Client: The target is a helix-turn-helix transcriptional regulator from Bacilli.

Target sequence: MIYQRIKKLADLNEVSIYRVERDSGLSNGAISKWGRTANQTPSSESLKKVADYFGVSVDFLLDSKQKNKVMK

Starting nanobody: QVQLVESGGGSVQAGGSLRLSCAASGKSLSDYAMGWFRQAPGKEREGVAALNWYNGRTYYADSVKGRFTVSLDNAKNTVYLQMNSLKPEDTALYYCAAAEQGVIRLLSPSTYAYWGQGTQVTVSA

Computed backbone of the complex, before any changes:
């Protein structure tokens, strides 16, 4: 879930997951790990860094209230 | 669907001021990043100012920095562009635009999905 949300935002901006990791201040491969294991949960700090990179709230990143995004 | 309507354009002498308004209907502006763009005849549309509603960050083209201010009024679902110290080269059709949340290049017109019809600003020498 979270990996797919981040991938959609990266695609929207035509940047790679690597670029998002680097420019958010995460270690290389951190976001990719969230997509490979079902029980890999990002830390609050890591979520905040990614949210700040995209200029969104953590709640938006987690898709807790965004109905229309699921359809696109 | 969001609909955007610009107003406040007009004619003014160099050194003057104008405030443009962009009223949104259909959806709250808090769901979007907002941008102001302009296009003079024979030129490409260029980014002027933008605002990320969530974090309040503002962005300006170098040509208007220090003279123009973008702001918002949540109660009226409206974004403003205060234009001070206007110059003849500011003459253009000014557009309000909205982009999906998460867009990071806010002065690029290609990242914006919704556009108003524009309001003319004319600055005479």
């Amino acid at each position: 879930m979270i990996y797919q949300r981040i991938k959609k935002l990266a695609d929207l901006n035509e940047v790679s997951i690597y670029r998002v990791e680097r420019d958010s201040g995460l270690s290389n491969g951190a976001i990719s790990k969230w997509g490979r294991t079902a029980n890999q949960t990002p830390s609050s700090e890591s979520l905040k860094k990614v949210a700040d990179y995209f200029g969104v709230s953590v709640d938006f990143l987690l898709d807790s209230k965004q109905k229309n995004k699921v359809m696109k | 669907q969001v609909q955007l309507v610009e107003s406040g354009g007009g004619s003014v002498q160099a050194g003057g001021s104008l405030r443009l308004s962009c009223a949104a209907s259909g959806k709250s502006l808090s769901d979007y990043a907002m941008g102001w763009f302009r296009q003079a005849p024979g030129k490409e549309r260029e980014g002027v100012a933008a605002l990320n509603w969530y974090n309040g960050r503002t962005y300006y083209a170098d040509s208007v920095k220090g003279r123009f201010t973008v702001s918002l009024d949540n109660a009226k679902n409206t974004v403003y562009l205060q234009m001070n110290s206007l110059k003849p080269e500011d003459t253009a059709l000014y557009y309000c635009a909205a982009a999906e949340q998460g867009v990071i290049r806010l002065l690029s017109p290609s990242t914006y999905a919704y556009w108003g019809q524009g309001t003319q600003v004319t600055v005479s020498a």

Consultant: All structures and mutation effects here come from computational predictions, not measurements.

Client: Numbering sequentially along the nanobody, the first step changes G to W at position 102, I to L at 104 and R to K at 105, all in CDR3. All three original residues hydrogen-bond to target N13, and I104 also rests against target N13, Y53 and F54. Should I expect a boost in binding?

Consultant: No, expect a steep decline. No reliable bound arrangement emerges, and this step alone cannot separate the three mutations.

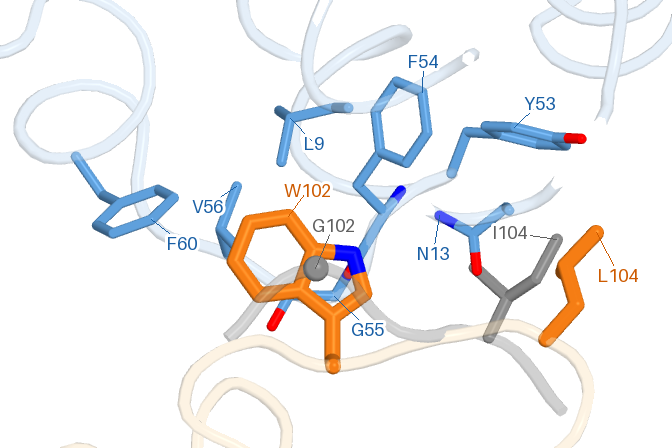
G to W at 102 and I to L at 104 overlaid on the earlier pose, with old side chains gray, new ones orange and target residues, including N13, Y53 and F54, blue. Each close-up shows one of several predicted models, with close polar atoms joined by dashes; only those that persist from model to model count as bonds in the text.

Client: Binder Y54, in CDR2, lies against target V56 and S57. How does Y to F at position 54 change binding?

Consultant: It leaves predicted binding about as is, so the baseline stays. Phenylalanine keeps both contacts, suggesting that the hydroxyl adds little in this pose.

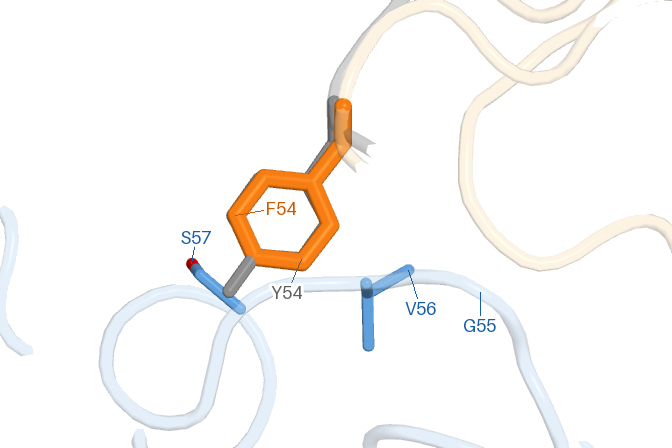
Y to F at 54, beside target G55, V56 and S57.

Client: Binder G102 hydrogen-bonds through its backbone to target N13. How does G to Y at position 102 compare with the baseline?

Consultant: It probably underperforms by a wide margin. The nanobody has no convincing placement. Glycine lacks a side chain and allows unusual backbone angles, so a ring may crowd the target or distort the loop.

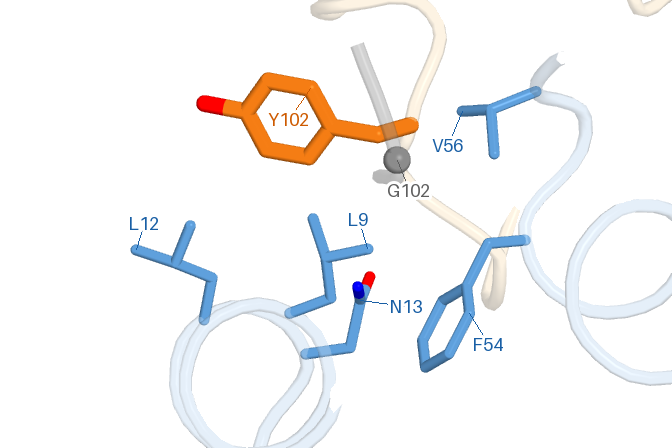
G to Y at 102, near target L9, N13 and F54.

Client: Next come N to Y at position 52, N to V at 55 and V to F at 103. Binder N52 hydrogen-bonds to the backbone of target G55, N55 grazes that glycine, and V103 contacts target L12. Which direction does affinity move?

Consultant: Upward, in the prediction, and this becomes the baseline. The pose shifts: Y52 meets target F54 and G55, V55 settles against target G55, and F103 sits on target L12. Target V56 now touches binder Q101 instead of Y54. More nonpolar contact may explain the gain, though no single mutation can take the credit.

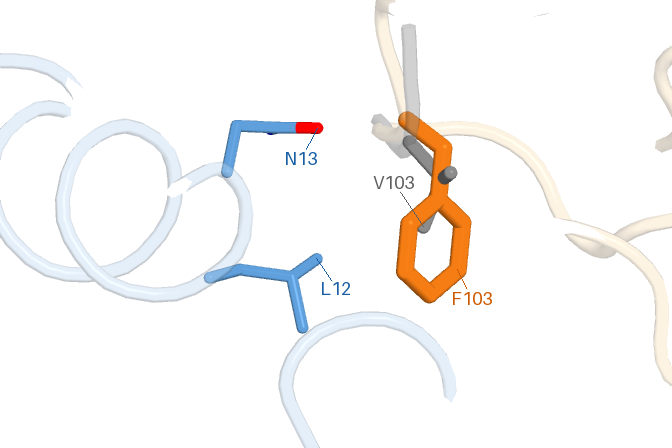
V to F at 103, beside target L12 and N13.

Client: Binder R57 hydrogen-bonds to the backbone of target D52, Q101 touches target V56 and F60, and I104 meets target N13, Y53 and F54. Would R to N at position 57, Q to L at 101 and I to V at 104 strengthen the grip?

Consultant: No, the predicted grip weakens greatly. There is no dependable pose to inspect, and any of the three could be responsible.

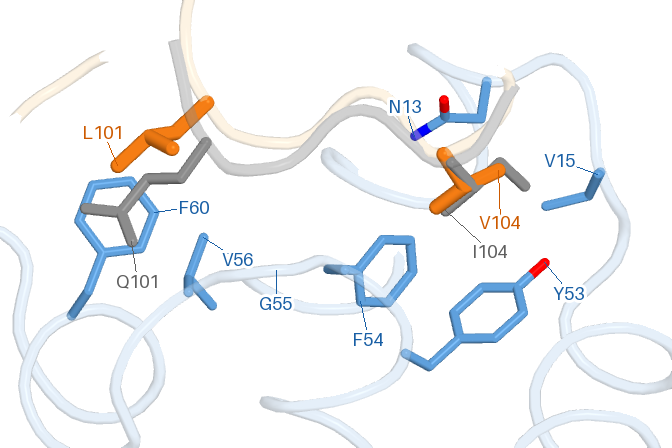
I to V at 104 and Q to L at 101, near target N13, Y53, F54 and F60.

Client: Binder R105 hydrogen-bonds to the backbone of target N13. Should I expect R to E at position 105 to boost binding?

Consultant: No, expect a large drop, with no trustworthy pose. Glutamate cannot donate that hydrogen bond, and nearby target E14 may repel its negative charge.

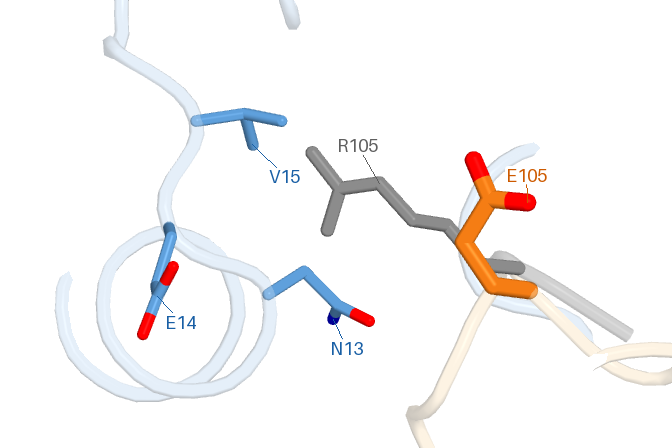
R to E at 105, beside target N13, E14 and V15.

Client: The backbone of G102 now bonds to both target N13 and the backbone of target F54. Briefly, what does G to L at position 102 do?

Consultant: It severely erodes predicted binding, leaving the placement uncertain. As with tyrosine, such a close backbone approach probably leaves no room for the side chain.

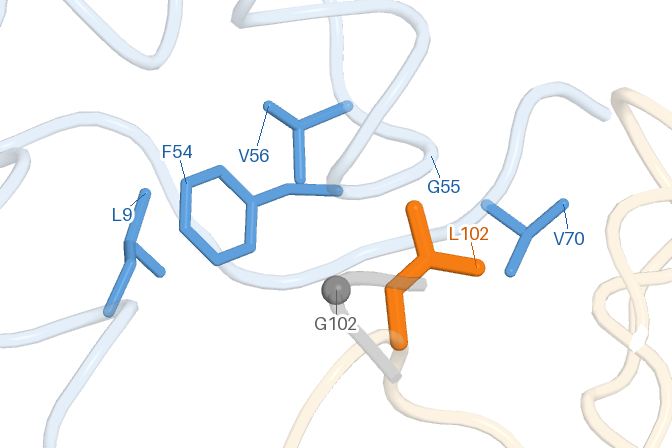
G to L at 102, near target L9, F54 and V56.

Client: Binder I104 nestles against target N13, Y53 and F54, with a backbone bond to N13. Evaluate I to G at position 104 against the baseline.

Consultant: It probably falls far short. No clear binding mode remains. Glycine removes the hydrocarbon that covers the two target rings, and may also loosen the loop.

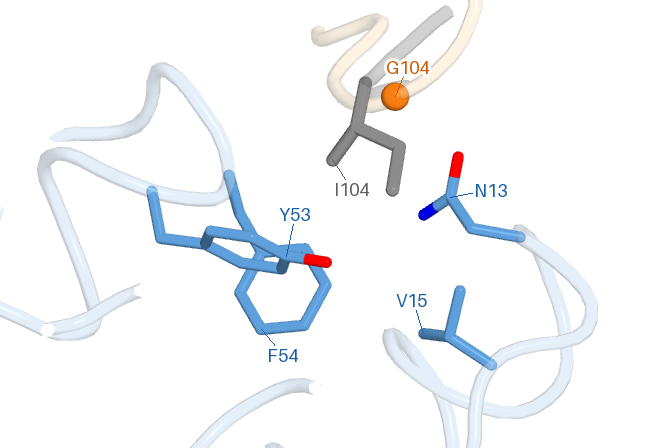
I to G at 104, overlaid on the earlier pose near target N13, Y53 and F54.

Client: Binder Y54 now leans only on target S57. Which way does affinity go with Y to N at position 54?

Consultant: Predicted affinity stays about level, and the baseline keeps tyrosine. Asparagine hardly reaches target S57, so the ring's contact seems to matter little in this pose.

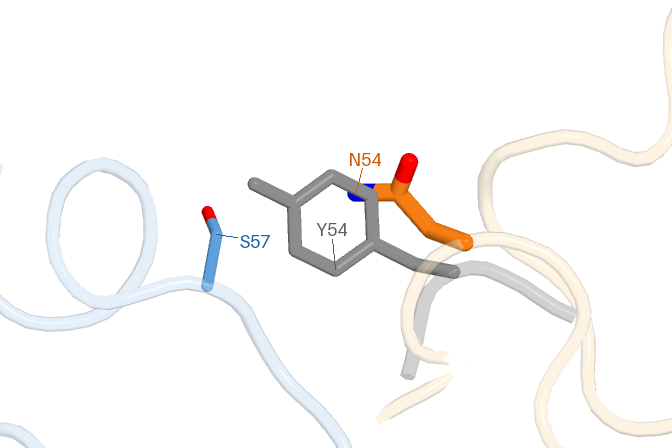
Y to N at 54, beside target S57.

Client: Binder Y52 contacts target F54 and G55, while G102 and I104 both engage target N13 and F54. Would Y to A at position 52, G to L at 102 and I to L at 104 tighten the grip?

Consultant: No, the modelled grip is far weaker, without a credible pose. Leucine at 102 is already very damaging alone, so this says little about the other two.

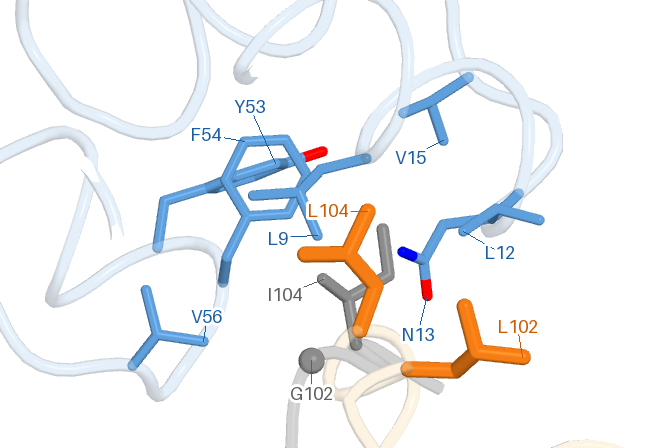
I to L at 104 and G to L at 102, near target N13, Y53 and F54.

Client: Now take Q to M at position 101, G to E at 102 and I to V at 104. Q101 touches target V56 and F60, and the other two bond to target N13. Is a boost likely?

Consultant: No, expect a sharp decline. The complex is too uncertain to read. Losing the glycine is a plausible cause, although the other mutations may contribute.

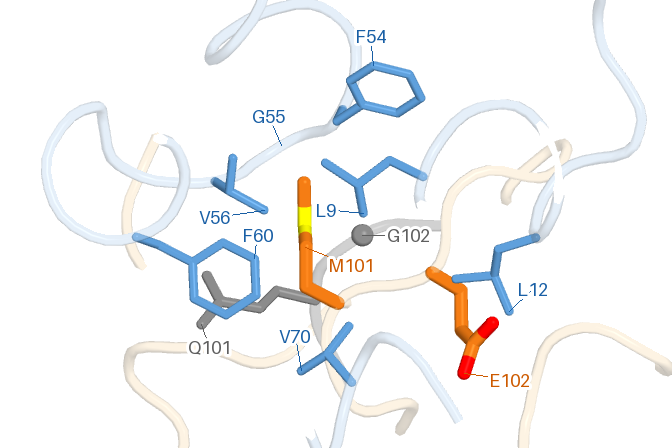
Q to M at 101 and G to E at 102, overlaid on the earlier pose near target F54, V56 and F60.

Client: Binder Y52 lies against target F54 and G55. Explain how Y to F at position 52 changes binding.

Consultant: It erodes predicted binding. The ring keeps both contacts, but binder Q101 loses target V56. Removing the hydroxyl may subtly change how the nanobody sits; the local contacts don't explain the loss.

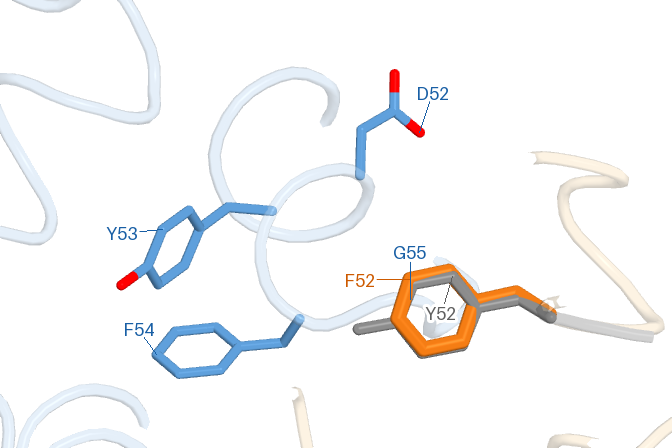
Y to F at 52, beside target F54 and G55.

Client: How does R to K at position 105 measure up to the baseline, where arginine bonds to the backbone of target N13?

Consultant: It probably underperforms. Lysine only brushes target N13, and the hydrogen bond disappears. Positive charge alone seems insufficient, with arginine's longer reach and multiple donors likely mattering too.

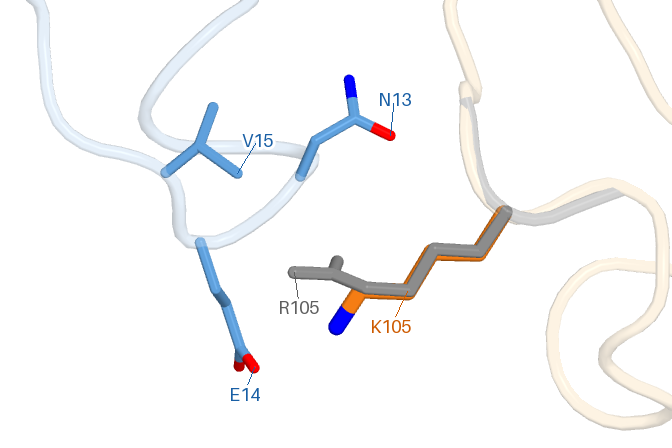
R to K at 105, beside target N13, E14 and V15.

Client: Where does affinity move with I to E at position 104, replacing the side chain against target N13, Y53 and F54?

Consultant: Far downward, by prediction, with no reliable placement. Burying a charge against those aromatic rings probably costs favorable interactions with water and offers little in return.

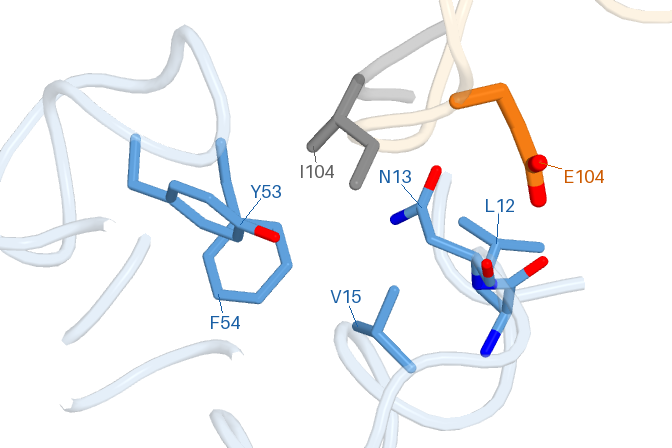
I to E at 104, overlaid on the earlier pose near target N13, Y53 and F54.

Client: Would Y to L at position 52, replacing the ring against target F54 and G55, strengthen the grip?

Consultant: Yes, predicted binding strengthens greatly, and this becomes the baseline. L52 touches only target G55, but its neighbors adjust. Binder Y54 trades its contact with target S57 for a hydrogen bond to the backbone of target G55. Binder V55 gains target V56 and S57, while Q101 loses target V56. Leucine, smaller than either ring, may let CDR2 seat more snugly.

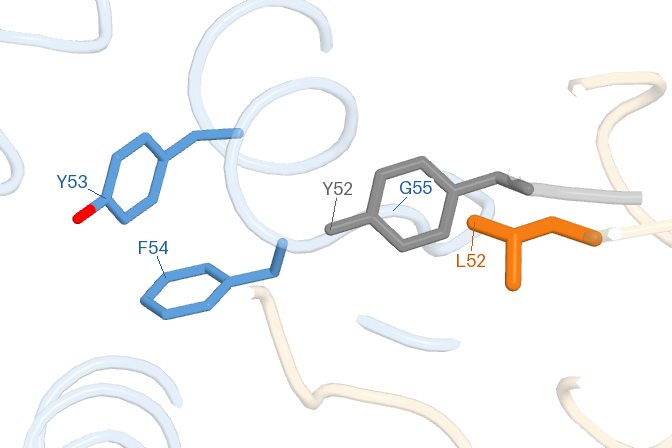
Y to L at 52, beside target Y53, F54 and G55.

Client: Next are Y to R at position 32, R to L at 57 and G to D at 102. Binder Y32 has no steady target contact, R57 now has a salt bridge and hydrogen bond with target D52, and G102 bonds to target N13. Should I expect a boost?

Consultant: No, expect a major decline, with no well-defined pose. Leucine cannot form the salt bridge and aspartate may crowd position 102, but the three effects are entangled.

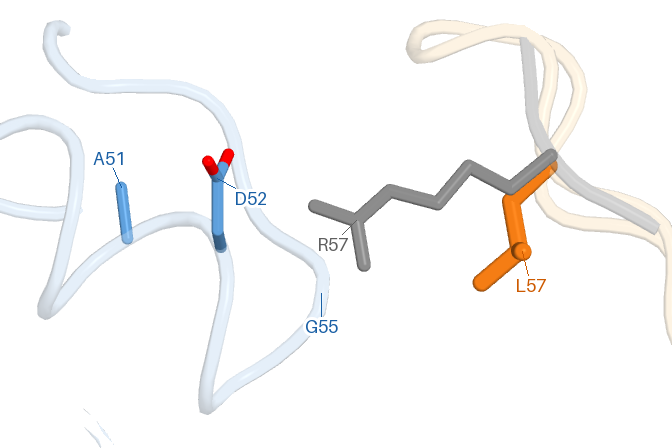
R to L at 57, overlaid on the earlier pose near target A51, D52 and G55.

Client: Binder I104 still contacts target N13, Y53 and F54. What does I to L at position 104 do by itself?

Consultant: It reduces predicted binding. Leucine keeps those contacts and the backbone bond, and even adds target V15, so the contacts don't explain the decline. Isoleucine's branching near the backbone may fit or brace the loop better.

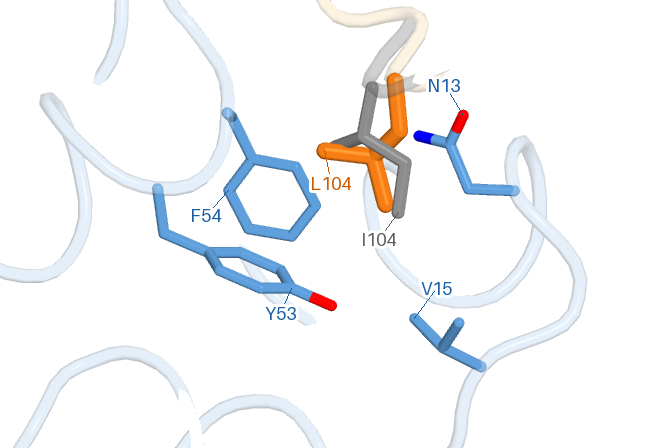
I to L at 104, beside target N13, V15, Y53 and F54.

Client: Binder Y32, in CDR1, makes no lasting contact with the target. Evaluate Y to H at position 32 against the baseline.

Consultant: It probably underperforms badly. Histidine makes no steady contact either, yet binder Y54 loses its bond to target G55 and returns to target S57, while V55 loses target V56 and S57. Tyrosine may support the binding loops indirectly.

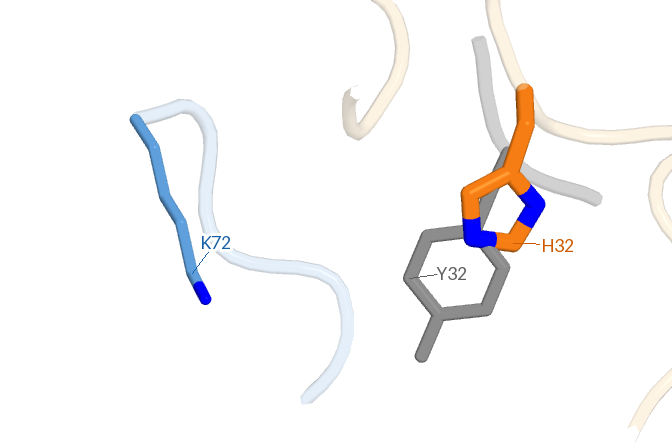
Y to H at 32, with target K72.

Client: Which design comes out best overall?

Consultant: The one carrying N to L at position 52, N to V at 55 and V to F at 103. It is predicted to bind far better than the start, with moderate confidence in its interface.

Final sequence: QVQLVESGGGSVQAGGSLRLSCAASGKSLSDYAMGWFRQAPGKEREGVAALLWYVGRTYYADSVKGRFTVSLDNAKNTVYLQMNSLKPEDTALYYCAAAEQGFIRLLSPSTYAYWGQGTQVTVSA

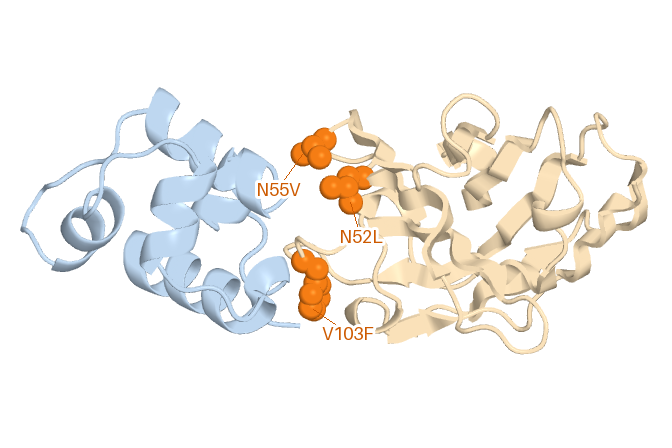
The final complex, with the target pale blue, the binder pale orange and side chains that differ from the start as orange spheres.

Client: What does this target want from a binder?

Consultant: The predictions favor a CDR3 that hugs target N13: glycine at 102 for close approach, isoleucine at 104 against target Y53 and F54, and arginine at 105 to reach the target backbone. Alongside them, binder F103 covers target L12 and Q101 meets target F60, though neither is changed in isolation.

In CDR2, they favor leucine over an aromatic ring at 52, against target G55. The best design also places nonpolar V55 on target V56 and S57, and has salt bridges from binder R57 to target D52 and from D31, in CDR1, to target K69. Binder position 54 tolerates substitution in earlier poses, but that may not hold once its tyrosine bonds to target G55.

The predictions argue against bulk at 102, glycine or negative charge at 104, and charge reversal at 105. Even leucine at 104 or lysine at 105 carries a cost, and binder Y32 is best kept despite having no steady contact with the target.